# Side-chain chemistry at a helical site on a DjlA N-terminal domain

A binder for this site had to cover a largely helical surface on which leucines lay among glutamates and other polar residues. Nonpolar side chains favor burial, whereas a charged group taken out of water needs a partner in return, and here both demands arose within a few helical turns. The target was the co-chaperone DjlA N-terminal domain-containing protein of Phascolarctobacterium succinatutens, and the starting design was an 83-residue helical minibinder.

Target sequence: MVNISEIYPNEAERVMFLRGLIRLAKADGVLEPEEVVFFDAAVQGLGVSVTVGAELRQILLDDIFTSPYLEMQFAKPAQGLFFVREAMLLCYADGEYSEEEQLEILSIATELNIPLKKIEEIESWVKAGVVWREAGDQLLEL

Starting binder sequence: MTLMKQLRDNLFAFLEANEDGPPPVRVELIYAYREKVKEYKKRMGLSKDDLNRELTEAELERMREFLKEVGAELQEIVDKRNQ

Structure prediction before any mutation:
Amino acid sequence: MVNISEIYPNEAERVMFLRGLIRLAKADGVLEPEEVVFFDAAVQGLGVSVTVGAELRQILLDDIFTSPYLEMQFAKPAQGLFFVREAMLLCYADGEYSEEEQLEILSIATELNIPLKKIEEIESWVKAGVVWREAGDQLLEL
Amino acid sequence: MTLMKQLRDNLFAFLEANEDGPPPVRVELIYAYREKVKEYKKRMGLSKDDLNRELTEAELERMREFLKEVGAELQEIVDKRNQ
């Protein structure tokens, strides 16, 4: 199992992950309070410095932010693939994967030059996981 | 067939047809598609909840006409960027 500290050993990659989360949170033009709470938890969990975290939080809260000026890049292909997989998992975990979120993830993956076939493979794996989890829950007869 | 599945499948088919294009152009196509979908939802009075319900035959036909118009517009972007 890949952990975040191994895939993102430097602060620069952790900052890049957080930039992607900002883009997802603002994808439909409405920032919900629970998305701010999640962002704050991610900043803490990634261990980004207080100063850098505060700067990113200001961007998250900025009413005039647009996605293009938070460009995404990673030094290693696996780092970009990991972001895309985790972004999809987060969106599906909310129980509602909006078209705006799907299009933003697709935009980020395209910026990272991830092949469309790979994007489809990751999405298929995420969707299968949801089905598997639901089937497991049904066995409990809840 | 849901609206969400139709929109996703249509965009993926278009991107696949243009996968050799530069990443910035393909990103432009995604954002243009997103704007057209916003326009359609507003015009038709559709909400987020409508994205996941089954479409009627009449709705599917209107969606097909919309997708043809979007495809032509996206192709125009591709043609201009390839000149």

All structures and outcomes described here were computed, and none was tested in the laboratory. Each mutant was made from, and compared with, the best design up to that point, called the template. Mutated positions always refer to the binder.

## The first helix and the polar rim

The first mutant combined L to F at position 15 with E to D at position 16, and the result was a large predicted loss. In the template, binder L15 rested on target L106 and binder E16 on target L116, but the mutant could not be placed reliably on the target. A bulkier ring may have crowded the interface, or the shorter acid may have weakened the helix; the pair did not separate these possibilities.

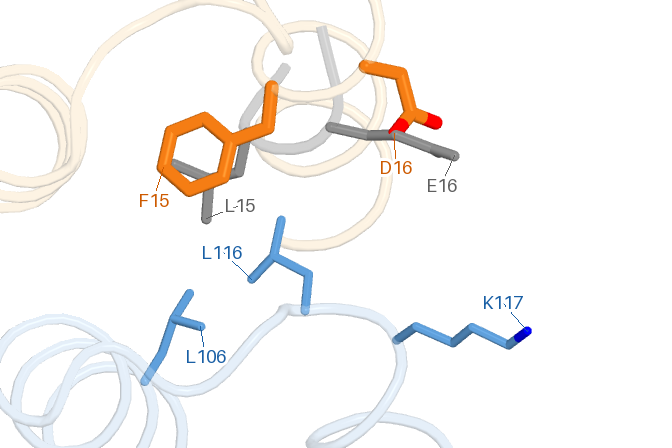
L to F at position 15 and E to D at position 16 near target L106, L116 and K117, with old side chains gray, new ones orange and target residues blue. Throughout, dashed lines are the polar contacts of just the one model drawn; the description keeps to bonds found in a majority of the models.

F to K at position 12 also brought a large predicted loss. The phenylalanine had lain across target L106, L116 and E120, and with lysine the binding arrangement became uncertain. Although lysine could in principle pair with the glutamate, a flexible, charged chain was probably a poor cover for the leucines.

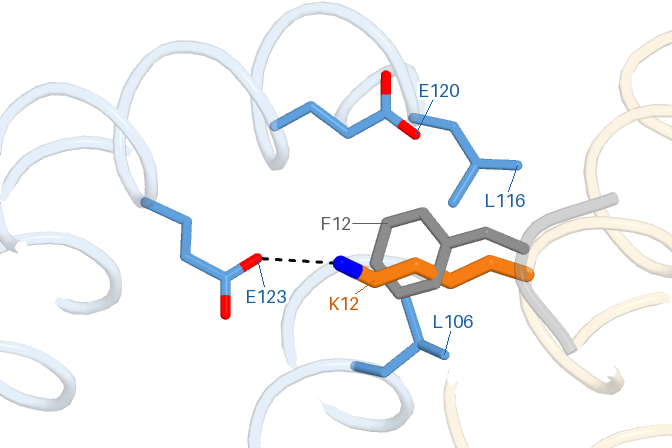
F to K at position 12, with target L106, L116, E120 and E123.

Y to L at position 31, together with R to K at position 34, gave a large predicted loss. Binder Y31 had hydrogen-bonded to target R23 and E104 and leaned on S107. Binder R34 had touched target L103, formed a salt bridge with E104 and hydrogen-bonded to the backbone of A27. No dependable complex emerged for the mutant. Leucine lacks a hydroxyl and lysine offers fewer hydrogen-bond donors than arginine, but neither mutation could be blamed individually.

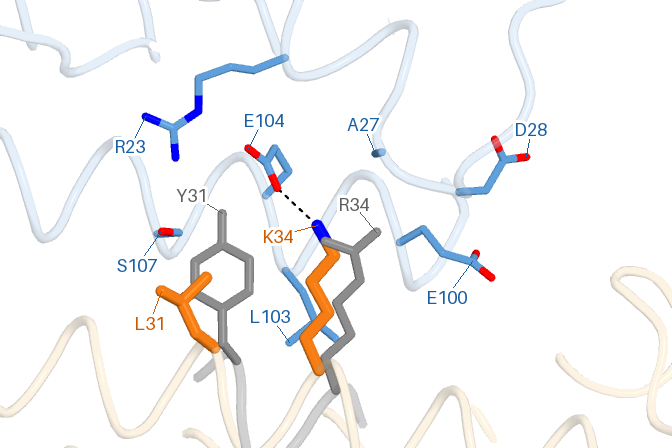
Y to L at position 31 and R to K at position 34, with target residues including R23, A27, L103 and E104.

A predicted loss, though a smaller one, followed R to L at position 8. The arginine had formed a salt bridge with target E123 while lying near the like charge of K127. Leucine only grazed target Q102 and L103, and elsewhere binder K48 paired with target E96. The salt bridge was apparently worth more than relief from the nearby repulsion.

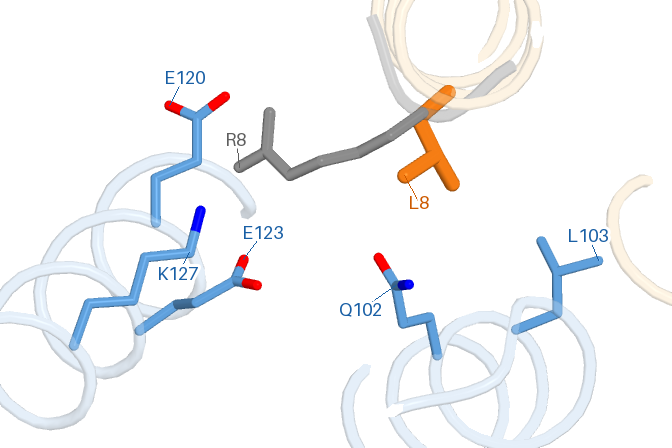
R to L at position 8, with target Q102, L103, E120, E123 and K127.

K to R at position 48, in the third helix, left the prediction essentially unchanged. Both side chains formed a salt bridge with target D28, so the two bases seemed interchangeable here. The starting design remained the template.

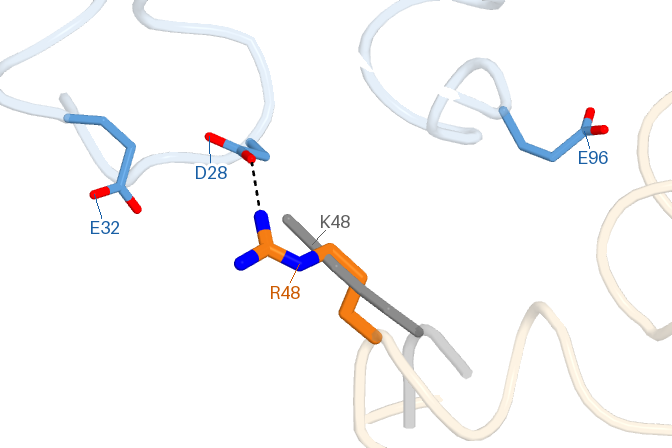
K to R at position 48, with target D28, E32 and E96.

## The face of the second helix

With V to T at position 27 came a large predicted loss. The valine had sat against target T110 and E111, whereas the mutant had no well-defined placement. Threonine is nearly the same shape but carries a hydroxyl in place of a methyl, which suggested that this spot needed a nonpolar surface.

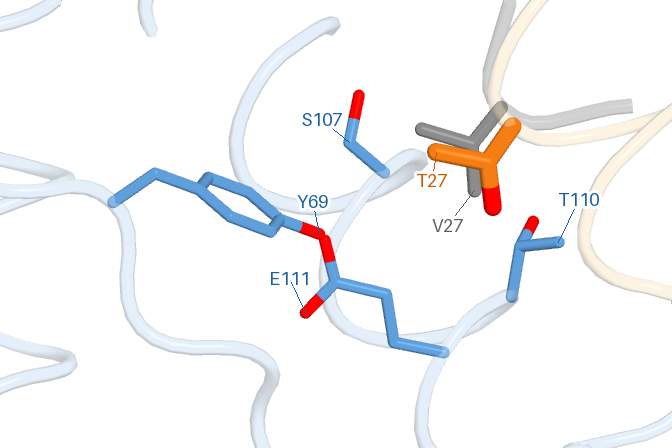
V to T at position 27, with target Y69, S107, T110 and E111.

V to P at the same position produced a predicted loss, less severe than with threonine. Again no trustworthy arrangement replaced the packing on target T110 and E111. Proline added no polar side-chain group, but its ring and missing backbone NH may have distorted the helix.

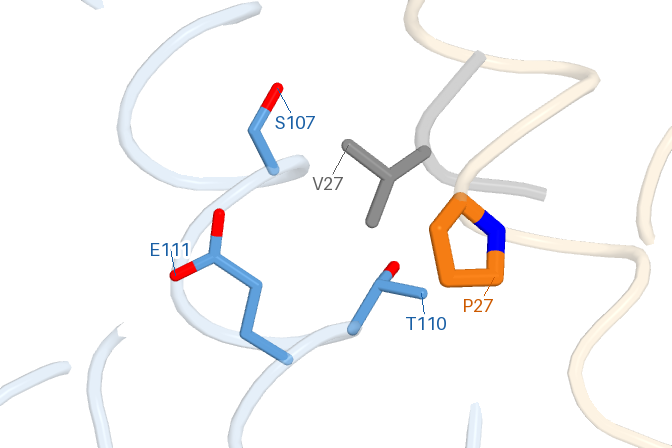
V to P at position 27, with target S107, T110 and E111.

R to S at position 34 made no appreciable difference to the prediction. Serine still touched target L103 but gave up the salt bridge with E104 and the hydrogen bond to the A27 backbone. Meanwhile, binder E19 gained a hydrogen bond to the backbone of target L116. The arginine's polar contacts thus appeared dispensable, or were offset, although the template kept this residue.

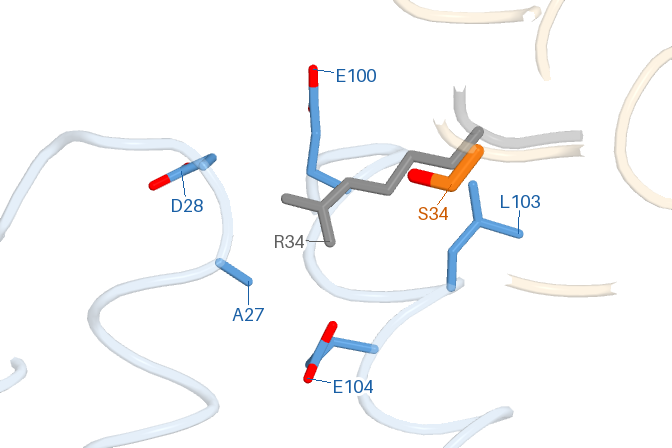
R to S at position 34, with target A27, D28, E100, L103 and E104.

I to A at position 30 led to a large predicted loss. Isoleucine had nestled among target L106, S107 and T110, and the alanine mutant could not be positioned with confidence. A lone methyl presumably left that space underfilled.

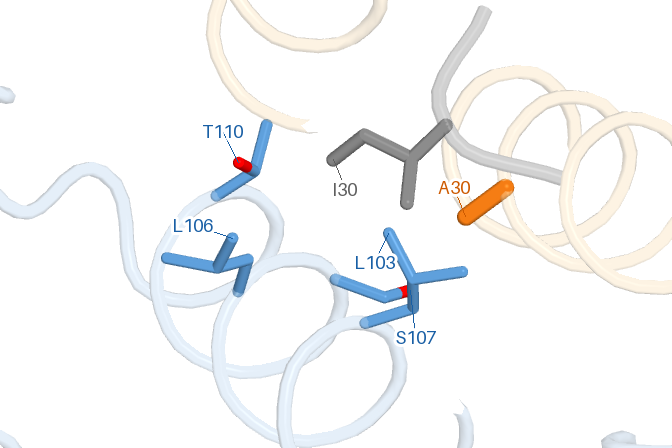
I to A at position 30, with target L103, L106, S107 and T110.

I to W at position 30 likewise registered a large predicted loss. The isoleucine's contacts with target L106, S107 and T110 again gave way to an uncertain complex. Taken with alanine, this implied a space of limited size, in which a broad indole could hold the helices apart.

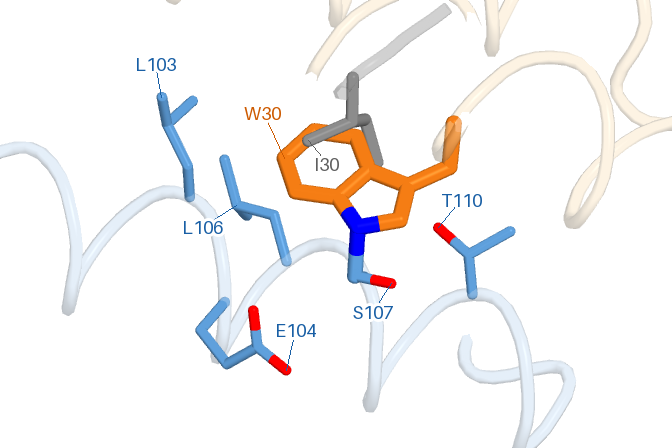
I to W at position 30, with target L103, E104, L106, S107 and T110.

## The ends of the site and the flanking loop

M to W at position 4 yielded a predicted gain. Methionine had lain along target S98, E99 and Q102. Tryptophan kept E99 and Q102, reached L103 and added a hydrogen bond to Q102, although binder Y31 stopped packing on target S107. This end of the site seemed to have room for a large ring that offered both nonpolar surface and an NH donor. The mutant became the template.

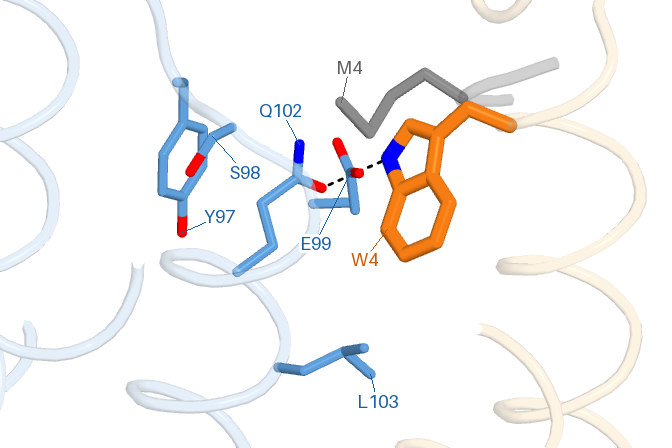
M to W at position 4, with target Y97, S98, E99, Q102 and L103.

P to V at position 23 added a further predicted gain. Proline had only brushed target T110 and N113 in the template, while valine packed against E111 and N113. A target loop also came into play: binder P24 touched L70 and made a backbone hydrogen bond with Y69, and binder V27 met Y69. Removing a rigid proline may have let the start of the second helix settle closer. This mutation was carried forward.

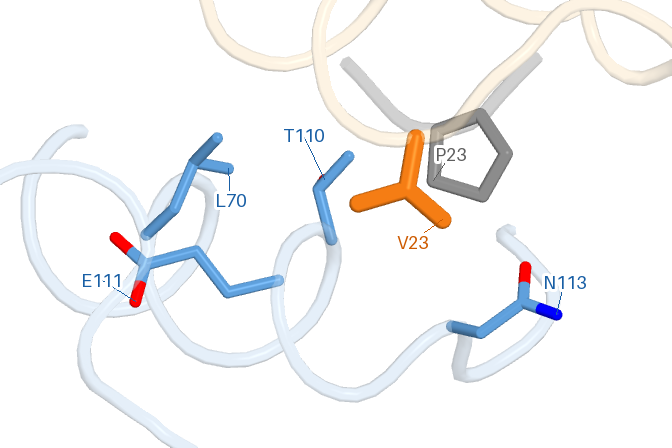
P to V at position 23, with target L70, T110, E111 and N113.

The prediction stayed about level after Y to K at position 31. Tyrosine had hydrogen-bonded to target R23 and rested on S107, whereas lysine scarcely reached Y69. The loop contacts of binder P24 and V27 disappeared, and binder R34 gained a salt bridge with target E100. The contacts did not fully explain why so much change cost so little. Tyrosine stayed in the template.

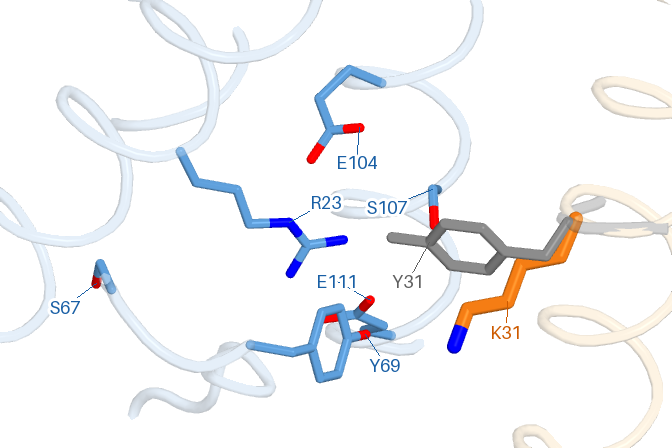
Y to K at position 31, with target R23, S67, Y69, E104, S107 and E111.

K to R at position 38 and K to S at position 48 together gave a predicted gain. Binder K38 had lacked a steady partner, but arginine formed a salt bridge with target E100 and a hydrogen bond to the A27 backbone. Position 48 exchanged its salt bridge, by then with target E96, for a hydrogen bond to E99.

Elsewhere, binder Y31 gained a hydrogen bond to target S107, while binder R8, E19 and P24 lost interactions with target Q102, L116 and Y69, respectively. Arginine's ability to engage an acid and a backbone carbonyl at once was a plausible advantage, but neither mutation was tested alone. Both entered the template.

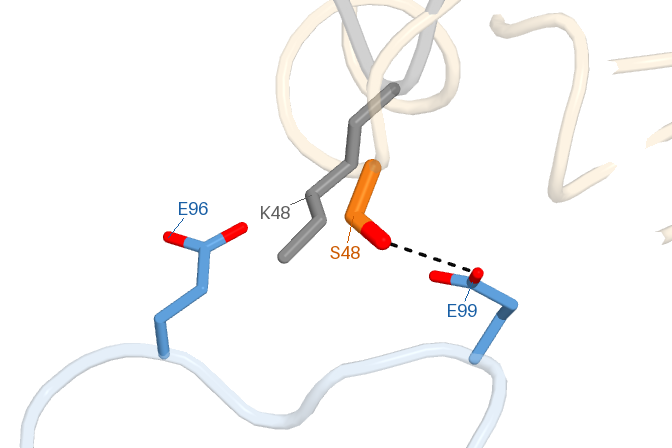
K to S at position 48, with target E96 and E99.

## The leucine patch and its borders

L to I at position 11 was effectively neutral in the prediction. Either isomer packed on target L106, suggesting some tolerance of branching. Binder R8 gained a salt bridge with target E120, and binder R38 and K41 packed on target E100 and E99, while the hydrogen bond from binder Y31 to target S107 vanished. Leucine was retained.

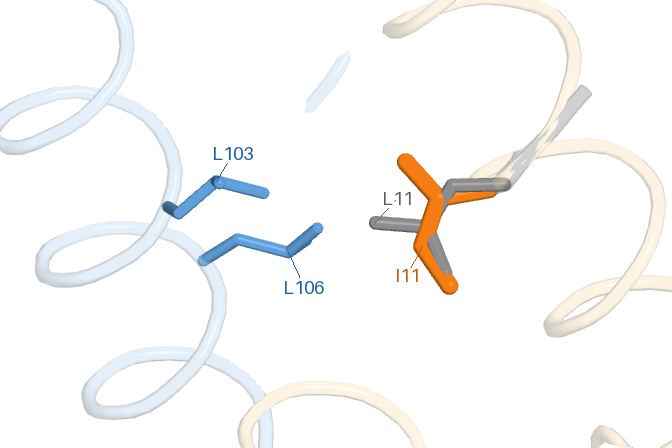
L to I at position 11, with target L103 and L106.

Pairing V to D at position 23 with R to Y at position 26 caused a large predicted loss. Aspartate gave up the valine's packing on target E111 and hardly touched N113. Tyrosine lay on target T110 without the arginine's hydrogen bond to N113. Binder Y31 met target Y69, but binder L15, E19 and P24 lost contacts with target L106, L116 and L70, respectively. Repulsion between the aspartate and target E111, the missing hydrogen bond, or both could have unsettled the interface.

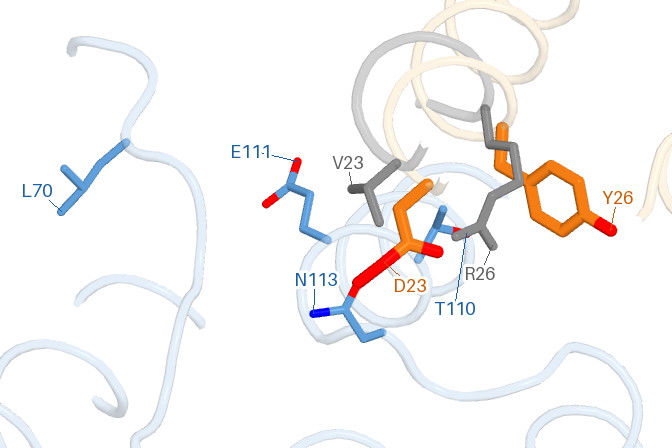
V to D at position 23 and R to Y at position 26, with target L70, T110, E111 and N113.

For W to F at position 4 combined with I to F at position 30, the predicted loss was large. Binder F4 stayed on target E99 and Q102 but lacked the tryptophan's hydrogen bond and its contact with L103. Binder F30 kept target L106 and S107 and traded T110 for L103. Binder Y31 gained a hydrogen bond to target E111, but binder L11 and L15 both left target L106, and L15 also left L116. A ring at position 30 may have pried the first helix away, though the mutation at position 4 could have contributed.

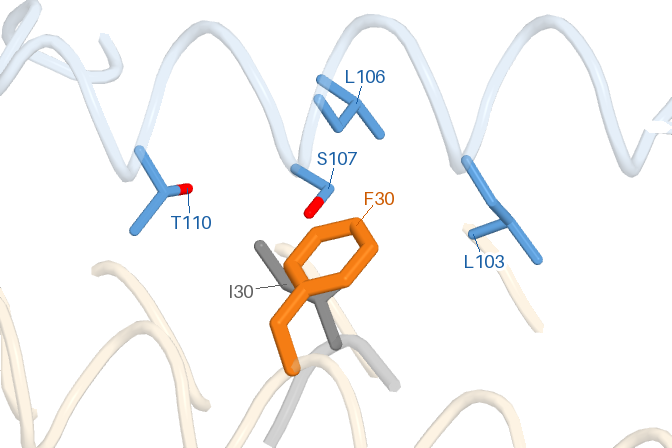
I to F at position 30, with target L103, L106, S107 and T110.

Neither a predicted gain nor a loss resulted from N to K at position 52. Asparagine had no stable target contact, and lysine only skimmed target Y97, while binder E19 regained packing on target L116. The position was probably too peripheral to matter, and the mutation was not kept.

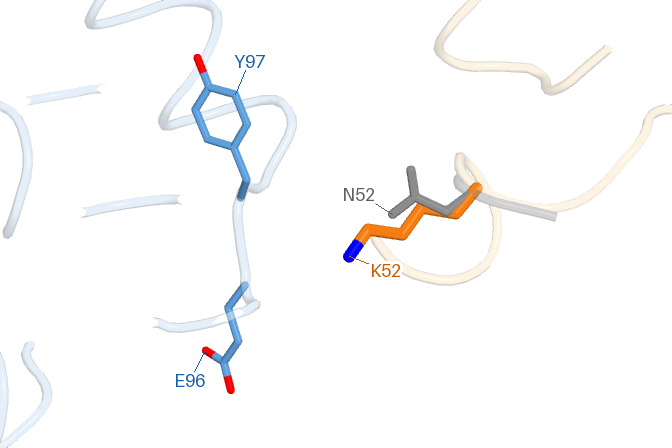
N to K at position 52, with target E96 and Y97.

E to R at position 16 left the predicted standing much as it was. Glutamate had made only glancing contact with target L116, whereas arginine packed on it and formed a salt bridge with E120. Binder P24 and V27, however, lost touch with target L70, which may have canceled any benefit. The template was unchanged.

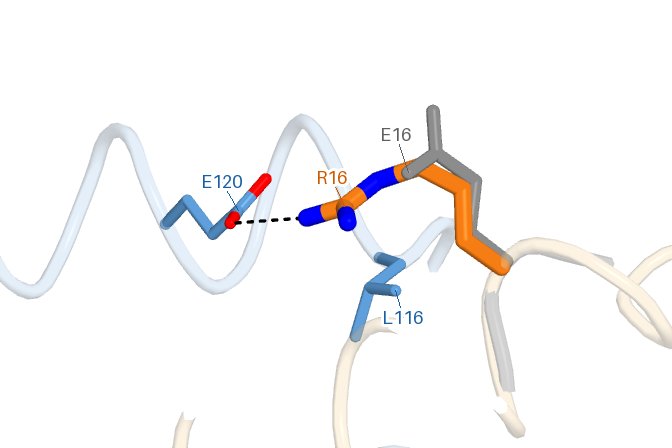
E to R at position 16, with target L116 and E120.

## The interface as a whole

The best design carried M to W at position 4, P to V at position 23, K to R at position 38 and K to S at position 48. It showed a large predicted gain over the start, and its interface was modelled with confidence.

Final binder sequence: MTLWKQLRDNLFAFLEANEDGPVPVRVELIYAYREKVREYKKRMGLSSDDLNRELTEAELERMREFLKEVGAELQEIVDKRNQ

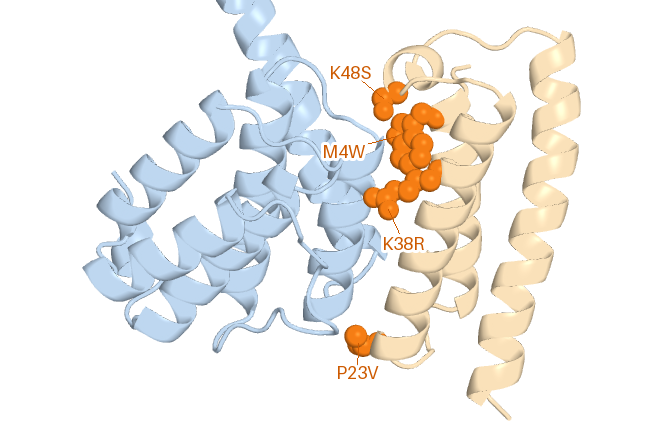
The whole final complex, with the target pale blue, the binder pale orange and side chains that differ from the start as orange spheres.

The predictions favored a closely fitted nonpolar center, with binder L11, F12, L15 and I30 around target L106, and F12 and L15 extending to L116. Position 30 called for a medium-sized aliphatic side chain, and position 11 accepted leucine or isoleucine. Valine suited binder positions 23 and 27 beside target E111, while tryptophan at position 4 provided both packing and a hydrogen bond at target Q102.

At the rim, the predictions favored arginine at position 8 opposite target E123, and arginine at 38 together with serine at 48 beside target E100 and E99. The best design also kept binder R26 on target N113 and binder K41 on target E99, though their separate value was untested. Positions 16, 31, 34 and 52 each tolerated a substitution, and an added salt bridge did not guarantee a predicted gain.

The predictions argued against lysine at position 12, leucine at 8, threonine or proline at 27, and a much smaller or much larger side chain at 30. They also disfavored the pairs F15 with D16, L31 with K34, D23 with Y26, and F4 with F30, without showing which member of each was responsible.